Antibody mutations against a tail fiber assembly protein

Our target is a tail fiber assembly protein from Enterobacter agglomerans: MSDSNEWALIEKSTGNVVNTIIWDGESSVDFGNGIDVIHIDKGQTVGIGYSYKDGKYSPPPLTEEQKEQNEQSSLQNNLSTKKSFMDEATLNIGIFQDAVDLDMATDDEKQKLTAWKKYRVLLNRIDANTSSKVTWPDKP

We start from this antibody Fv, with each chain numbered sequentially: VH: QVQLVQSGAEVKKPGASVKVSCKASGYAISINNIHWVRQAPGQGLEYMGWISLLIGKTNYAQKFQGRVTMTRDTSISTVYMEVRRLRSDDTAVYYCATQYNRGQVWGQGTLVTVSS VL: DIVMTQSPSSLSASVGDRVTITCRASQNIDYNLHWYQHEPGKAPKLLIYAAYLLAGGVTSRFSGSGSGTDFTLTISTLQPEDFATYYCLQLYNNPYTFGGGTKVDIK

Predicted complex (target, then binder):
């Protein structure tokens, strides 16, 4: 059995993880008053700021304000991502369209024009005015 | 309270090595991990690795594996970070840092200049 | 290694602007992300830990949001002392890795 040497230092009064350390579990060490030292098993998700209670780690609890901030951030990220992808598609379409218009396009450039146009059509159909996770079409 | 005090600036030639010390003072923090971070001029922060003061175990970022060695002297609460086979792109400010008292304590930084 | 992709790499803004900086992890890191402010010649300063918890002594103009792979640092009303470079750091798996940084300059 491969043992993790990772341990969480937990402040007894709050249940908060205040540090993580590397320890063999055997060396005699004074961790200080008011600190619990709990082994971190491989695969456990723990970090500074998490809480520990009754054998379980939890991420920091979200306040209602933080939930609202997370929703607003997700919404803004979706709106910004759609705008960024639309702008990129428009730029590429313009470049390849110019090559076609000037009778300078390679076969590859003609195919890329079609792919970017299809991609932009798919992007336009996505409603990014949402805080929910959006699945974006693959770039050409 | 805890302070991390680093050794002074170094000027080295390519191919040499440098050993930077990081001493915990104020009182012992021997149970903590000591992390090393550097920043080259005009570049971002780069994480190098850590050493456990408690048991001496190390972890190095892949870029530094084979060229960096971290060691400790628990009797004086000091860790050392050595970079071997120095190149000009190793010119940077090197920082040590640790978690303490729900916050972070950083050393003052050590400028290492590698020039021919 | 977990790759942290920060965007934008730089931006210009005026005092009073709202600034948003994003960081994307190459895999789920839950809430194991810190945000740092860094001025040349000084040690980095911890702003946000655990994705959204404000570090002691840090002004509430800074806020963090996100979990999993997508994270955001927001400066609600930019002040002169906020012109610096900002970094995210993942602490989910060794080796820990920084994002590439976002330099915030005066417009």
């Amino acid at each position: 059995m491969s043992d993790s040497n990772e341990w969480a230092l937990i402040e007894k009064s709050t249940g908060n993880v205040v540090n993580t350390i590397i320890w063999d579990g055997e060396s005699s060490v004074d961790f200080g008053n008011g600190i619990d030292v709990i082994h971190i098993d491989k695969g456990q998700t723990v970090g500074i700021g998490y809480s520990y209670k009754d054998g379980k780690y939890s991420p920091p609890p979200l306040t209602e304000e933080q939930k609202e901030q997370n929703e607003q951030s997700s919404l803004q990220n979706n709106l910004s991502t759609k705008k960024s992808f639309m702008d990129e598609a428009t730029l590429n379409i313009g470049i390849f369209q110019d090559a076609v218009d000037l009778d300078m396009a390679t076969d590859d450039e003609k195919q890329k024009l079609t792919a970017w146009k299809k991609y932009r059509v798919l992007l336009n159909r996505i409603d990014a005015n949402t805080s929910s996770k959006v699945t974006w079409p693959d770039k050409p | 309270q805890v302070q991390l005090v680093q050794s002074g600036a170094e000027v080295k030639k390519p191919g040499a090595s440098v050993k930077v010390s990081c001493k915990a003072s104020g009182y012992a923090i021997s149970i903590n991990n000591i992390h090393w971070v550097r920043q080259a001029p005009g570049q971002g922060l780069e994480y190098m690795g850590w050493i456990s003061l408690l048991i001496g175990k190390t972890n190095y970022a892949q870029k530094f594996q084979g060229r960096v060695t971290m060691t400790r002297d628990t009797s004086i609460s000091t860790v050392y970070m050595e970079v071997r086979r120095l190149r000009s792109d190793d010119t940077a400010v090197y920082y040590c840092a640790t978690q303490y008292n729900r916050g972070q304590v950083w050393g003052q930084g050590t400028l290492v200049t590698v020039s021919s | 290694d977990i790759v942290m992709t920060q965007s934008p790499s730089s931006l210009s803004a005026s005092v009073g602007d709202r600034v948003t900086i994003t960081c994307r992890a190459s895999q789920n890191i839950d809430y194991n992300l810190h945000w740092y402010q860094h001025e040349p010649g000084k040690a980095p300063k911890l702003l946000i830990y655990a994705a959204y918890l404000l570090a002691g002594g840090v002004t509430s103009r800074f806020s963090g949001s996100g979990s999993g792979t997508d994270f955001t640092l927001t400066i609600s009303t930019l002040q002169p002392e906020d012109f610096a470079t900002y970094y995210c750091l993942q602490l989910y798996n060794n080796p820990y890795t920084f994002g590439g940084g976002t330099k915030v300059d005066i417009k």

All the structures and binding effects here come from computation, and none has been measured.

Our first trial is H:W50N, and its predicted effect is a large drop in target engagement relative to the starting design. (H: and L: mark the binder's heavy and light chains; target residues have no prefix.) The tryptophan in CDR-H2 rests against I22. With small, polar asparagine there, no reliable complex emerges. Lost packing may contribute, but we cannot see that directly.

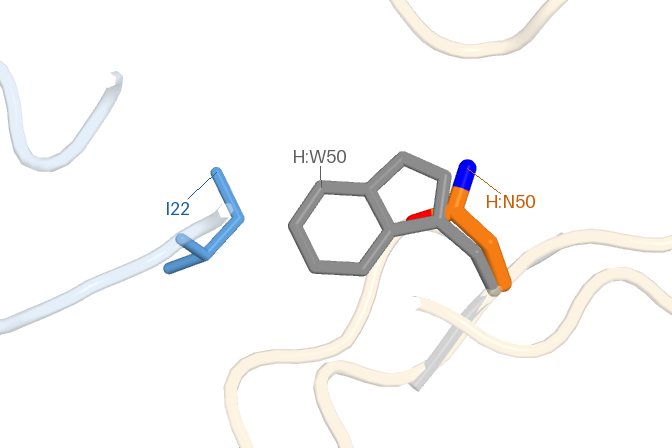
H:W50N beside target I22 on the earlier pose, with the old side chain gray, the new one orange and target residues blue. Dashes in these pictures mark polar contacts in a single prediction; the description keeps to bonds found in a majority of the models.

With L:A50I, the binder is expected to bind far less tightly. This CDR-L2 alanine only grazes I48 and P60, and the variant has no dependable pose. Perhaps there is too little room for a branched side chain. We keep the starting design.

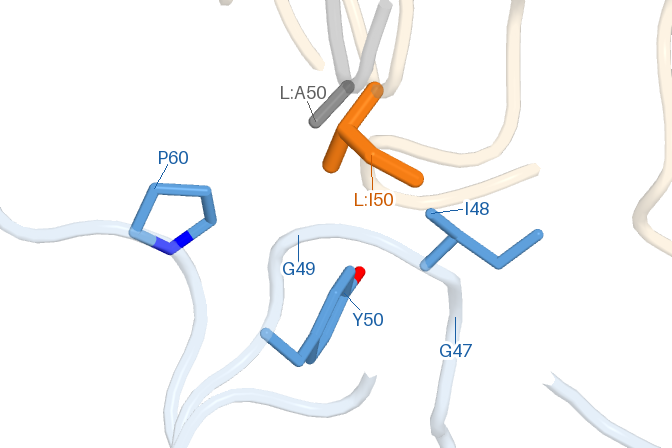
L:A50I on the earlier pose, near target G47 through Y50 and P60.

Next comes L:Y52R, which is predicted to outperform the starting design. The CDR-L2 tyrosine hydrogen-bonds to the backbone of P60 and P61 and packs against P60, L62 and Q66, whereas arginine just brushes P59 and L62.

The whole pose shifts, though. H:K57 gains contacts with D3 and N5, and L:D30 hydrogen-bonds to Y50, while the light framework gives up contacts with N70 and S73. The benefit may come from this repositioning, since the arginine's own contacts do not explain it. This becomes the current lead.

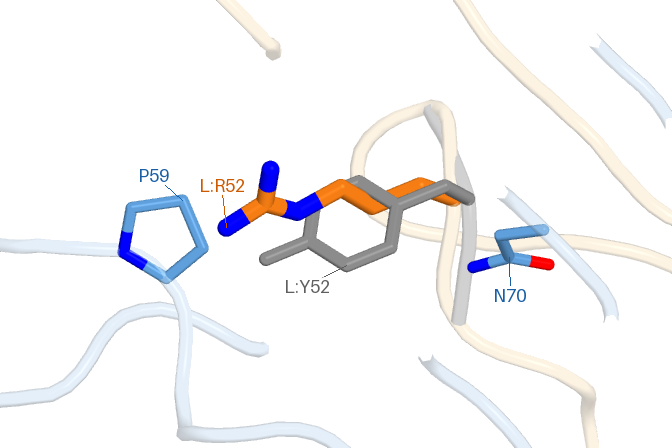
L:Y52R with target P59 and N70, the old binder overlaid on the new pose.

If the current lead acquires L:N32M, the modelled complex is far less stable. The CDR-L1 asparagine both hydrogen-bonds to Y50 and packs against it. Methionine is longer and much less polar, but without a credible pose we cannot tell which difference matters here.

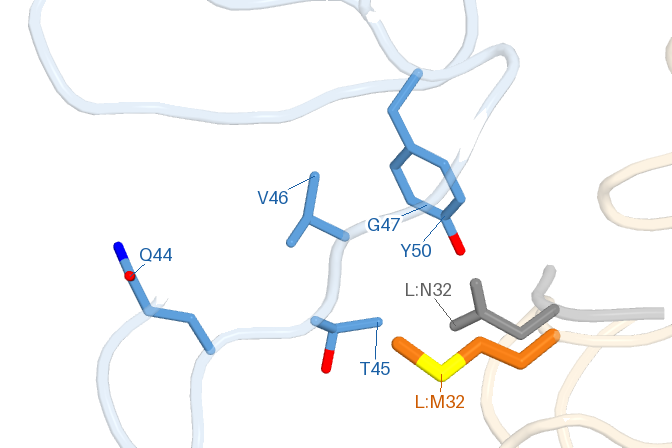
L:N32M on the earlier pose, near target Q44 through G47 and Y50.

The variant combining H:N32D, H:L54V and H:K57E is predicted to bind far less avidly than the current lead. In the lead, H:N32 skims N19, H:L54 lies against W23 and V29, and H:K57 forms a salt bridge with D3, hydrogen-bonds to N5 and packs on I22. The variant yields no trustworthy complex. Glutamate facing D3 could be repelled, but we cannot blame any one mutation.

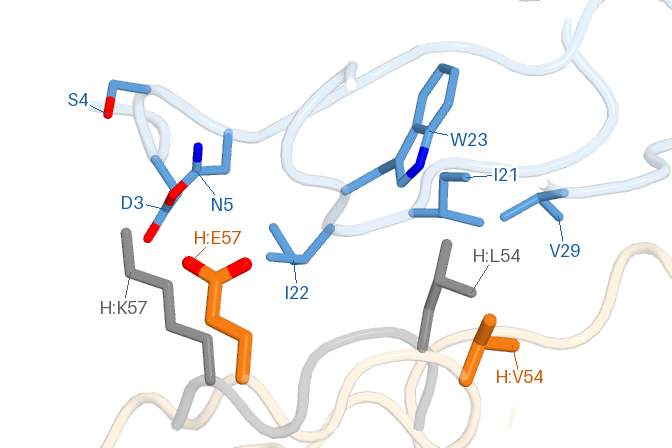
H:K57E and H:L54V on the earlier pose, among target residues including D3, N5, I22, W23 and V29.

Now consider L:D30E, for which predicted binding worsens. The CDR-L1 aspartate packs against T45 and hydrogen-bonds to Y50. Glutamate keeps the T45 packing but bonds to T45 instead, and H:K57 loses its bond to N5. The charge is unchanged, so side-chain length probably matters.

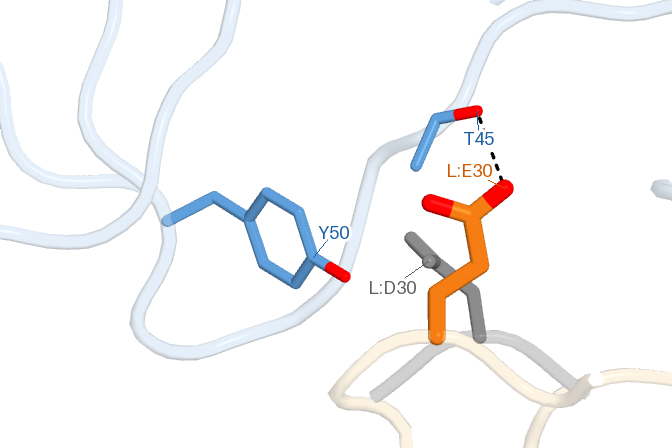
L:D30E with target T45 and Y50.

For H:S52P, computed engagement is sharply reduced. This CDR-H2 serine nestles against I22 and hydrogen-bonds to its backbone. Proline has no hydroxyl and constrains the loop, either of which could explain why no convincing pose is found.

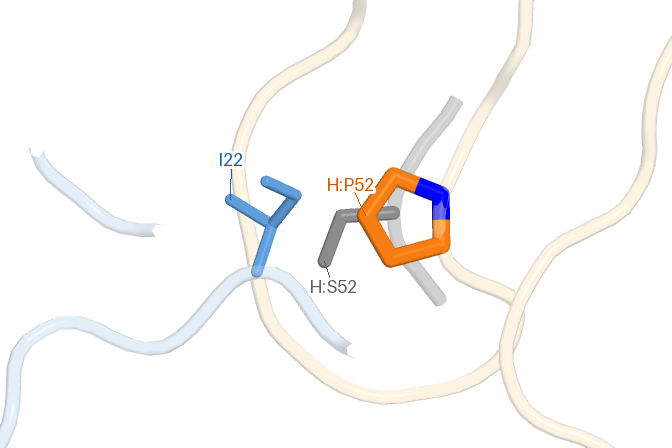
H:S52P on the earlier pose, beside target I22.

With H:I55V, the binder is expected to bind about as tightly as before. The CDR-H2 isoleucine spans I22, W23 and D24, while the shorter valine reaches only I22. Hydrogen bonds from H:S52 and H:K57 disappear, as does L:N93 packing on M1, but L:Y31, L:A50 and L:R52 settle against P60. The changes may roughly cancel, and the current lead stays.

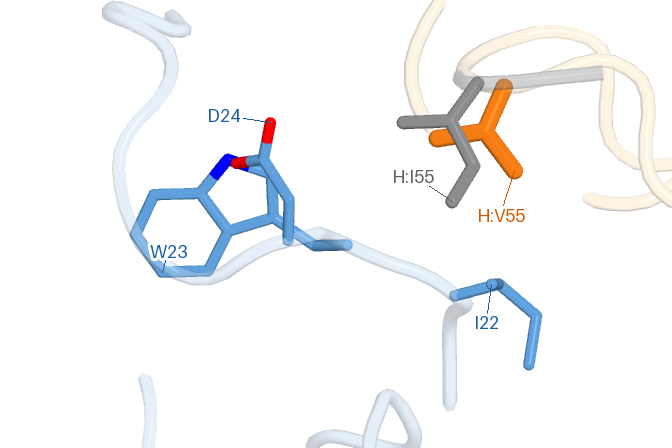
H:I55V with target I22, W23 and D24.

Then we have L:N32L, predicted to fall far short of the current lead. Leucine cannot make the asparagine's hydrogen bond to Y50, but again there is no reliable pose to tell us whether that, or its shape, is the trouble.

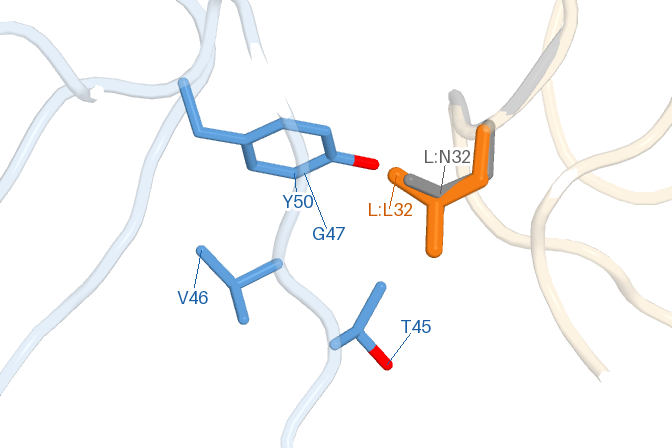
L:N32L on the earlier pose, near target T45, V46, G47 and Y50.

Assuming the binder acquires L:N32V, L:N93K and L:N94R, the complex is predicted to be about as stable as before. Valine keeps the packing on Y50 without the hydrogen bond. In CDR-L3, lysine gives up the contacts L:N93 made with M1, while L:R94 forms a salt bridge with E6 where asparagine only grazed M1 and D3. L:Y92 also picks up T45, and H:K57 stops packing on D3.

So the hydrogen bond from L:N32 appears dispensable in this combination, perhaps offset by the salt bridge. None of these mutations is carried forward.

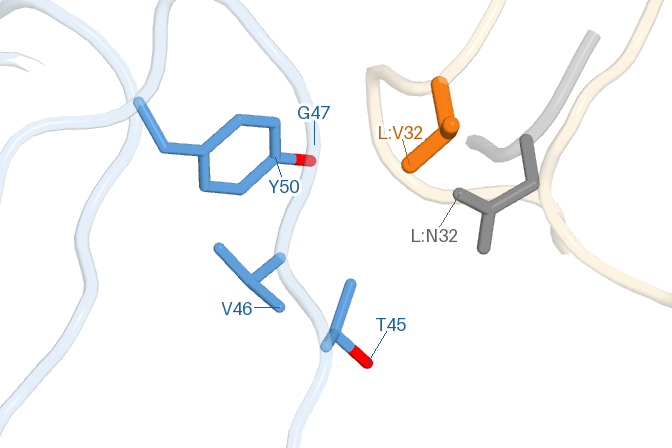
L:N32V with target T45, V46, G47 and Y50.

The H:Q99G variant is expected to bind much less avidly than the current lead. The CDR-H3 glutamine packs against N19 and I48, and with glycine no dependable complex appears. Removing the side chain plausibly leaves a gap and loosens the loop.

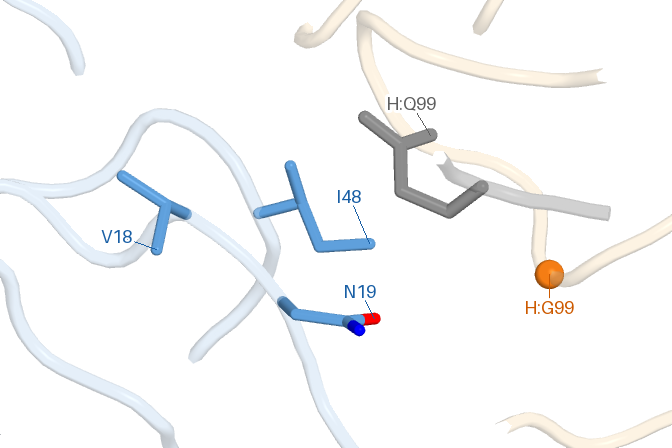
H:Q99G with target V18, N19 and I48.

We turn to H:N33I, where predicted binding improves. The CDR-H1 asparagine makes only glancing contact with T20, I21 and I22. Isoleucine packs against I21 and I22, and a nonpolar side chain probably suits this hydrophobic stretch of strand better. Although L:N93 loses its packing on M1, this becomes the current lead.

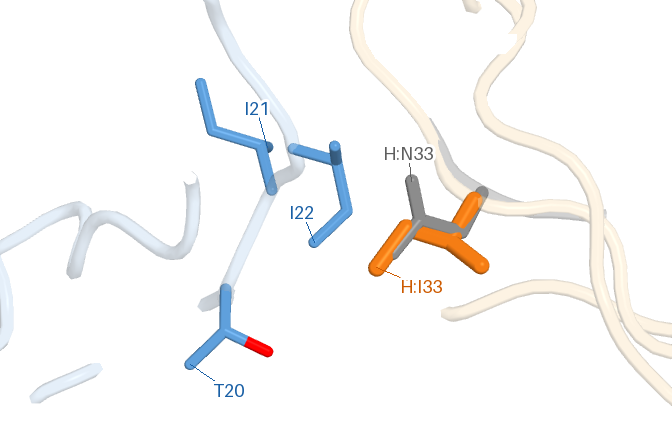
H:N33I with target T20, I21 and I22.

Taken together, H:W50Q, L:N32M and L:N94R improve predicted engagement over the current lead. Glutamine hardly reaches I22, where tryptophan packed against both I22 and D3. Methionine gives up the hydrogen bond to Y50 but packs against V46 as well as Y50. Arginine trades hydrogen bonds with S2 for the E6 salt bridge. Elsewhere, H:K57 loses packing on D3 and L:R18 its bond to S73.

Notice that L:N32M alone was strongly disfavored in an earlier background, as was another polar replacement for H:W50. Context evidently matters. The salt bridge and wider methionine packing may help, but neither is tested in isolation. All three mutations carry forward.

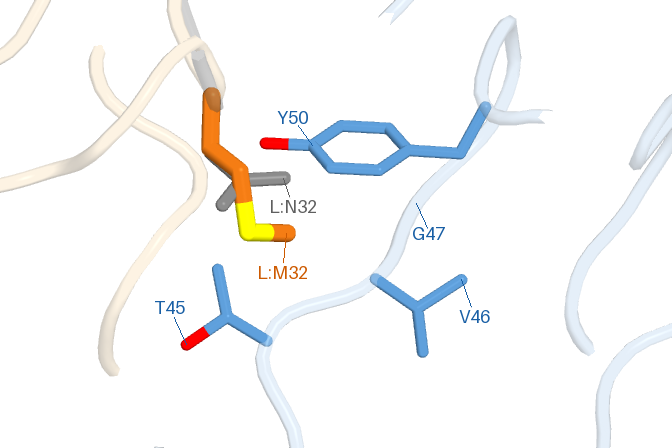
L:N32M with target T45, V46, G47 and Y50.

With L:Y31W, the binder is expected to bind less tightly. The CDR-L1 tyrosine packs against Y50, P59 and P60, and its backbone hydrogen-bonds to Y50. Tryptophan retains only the Y50 and P59 packing. L:D30 switches its hydrogen bond from Y50 to T45, L:M32 gains G47, and L:R52 stops packing on P60. The larger ring seems to unsettle its neighbors, and we keep tyrosine.

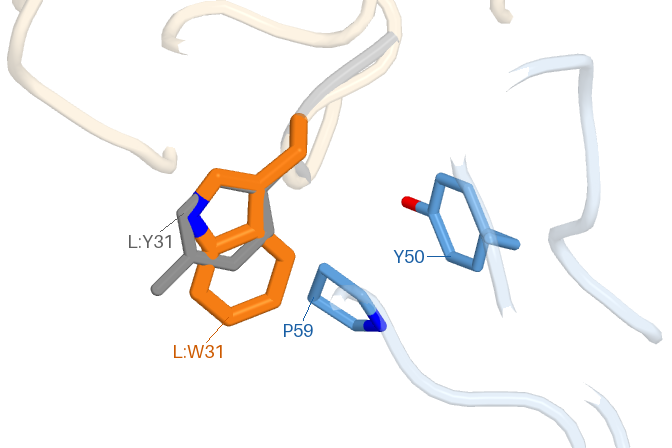
L:Y31W with target Y50 and P59, the old binder overlaid on the new pose.

Our best design therefore carries H:N33I, H:W50Q, L:N32M, L:Y52R and L:N94R. It is predicted to bind far better than the start, with moderate confidence in the modelled interface: VH: QVQLVQSGAEVKKPGASVKVSCKASGYAISINIIHWVRQAPGQGLEYMGQISLLIGKTNYAQKFQGRVTMTRDTSISTVYMEVRRLRSDDTAVYYCATQYNRGQVWGQGTLVTVSS VL: DIVMTQSPSSLSASVGDRVTITCRASQNIDYMLHWYQHEPGKAPKLLIYAARLLAGGVTSRFSGSGSGTDFTLTISTLQPEDFATYYCLQLYNRPYTFGGGTKVDIK

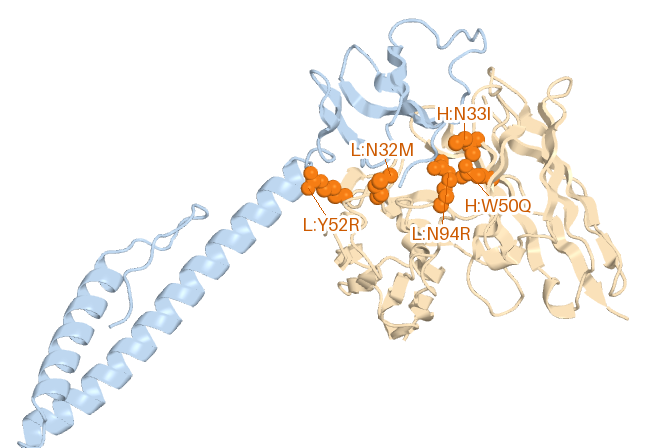
The final complex, with the target pale blue, the binder pale orange and the mutated side chains as orange spheres.

So what does this target want? Around I21, I22 and W23, the predictions favor nonpolar packing from H:I33, H:L54 and H:I55, where valine is also tolerated, plus the hydrogen bond from H:S52. They favor keeping H:Q99 against N19 and I48. The acidic D3, E6 and E11 pair with positive side chains at H:K57, L:R94 and H:R102, though none of these is varied alone.

Around Y50 and P60, the predictions favor the short acid L:D30, the ring of L:Y31, a small L:A50, and L:R52, which in the final model contacts P60, L62 and Q66. They argue against extra bulk at L:D30, L:Y31 or L:A50, proline for H:S52, glycine for H:Q99, and possibly a negative charge facing D3. As for H:W50 and L:N32, every lone replacement tried is disfavored, so the predictions support H:Q50 and L:M32 only as a set with L:R94, in the design that already carries H:I33.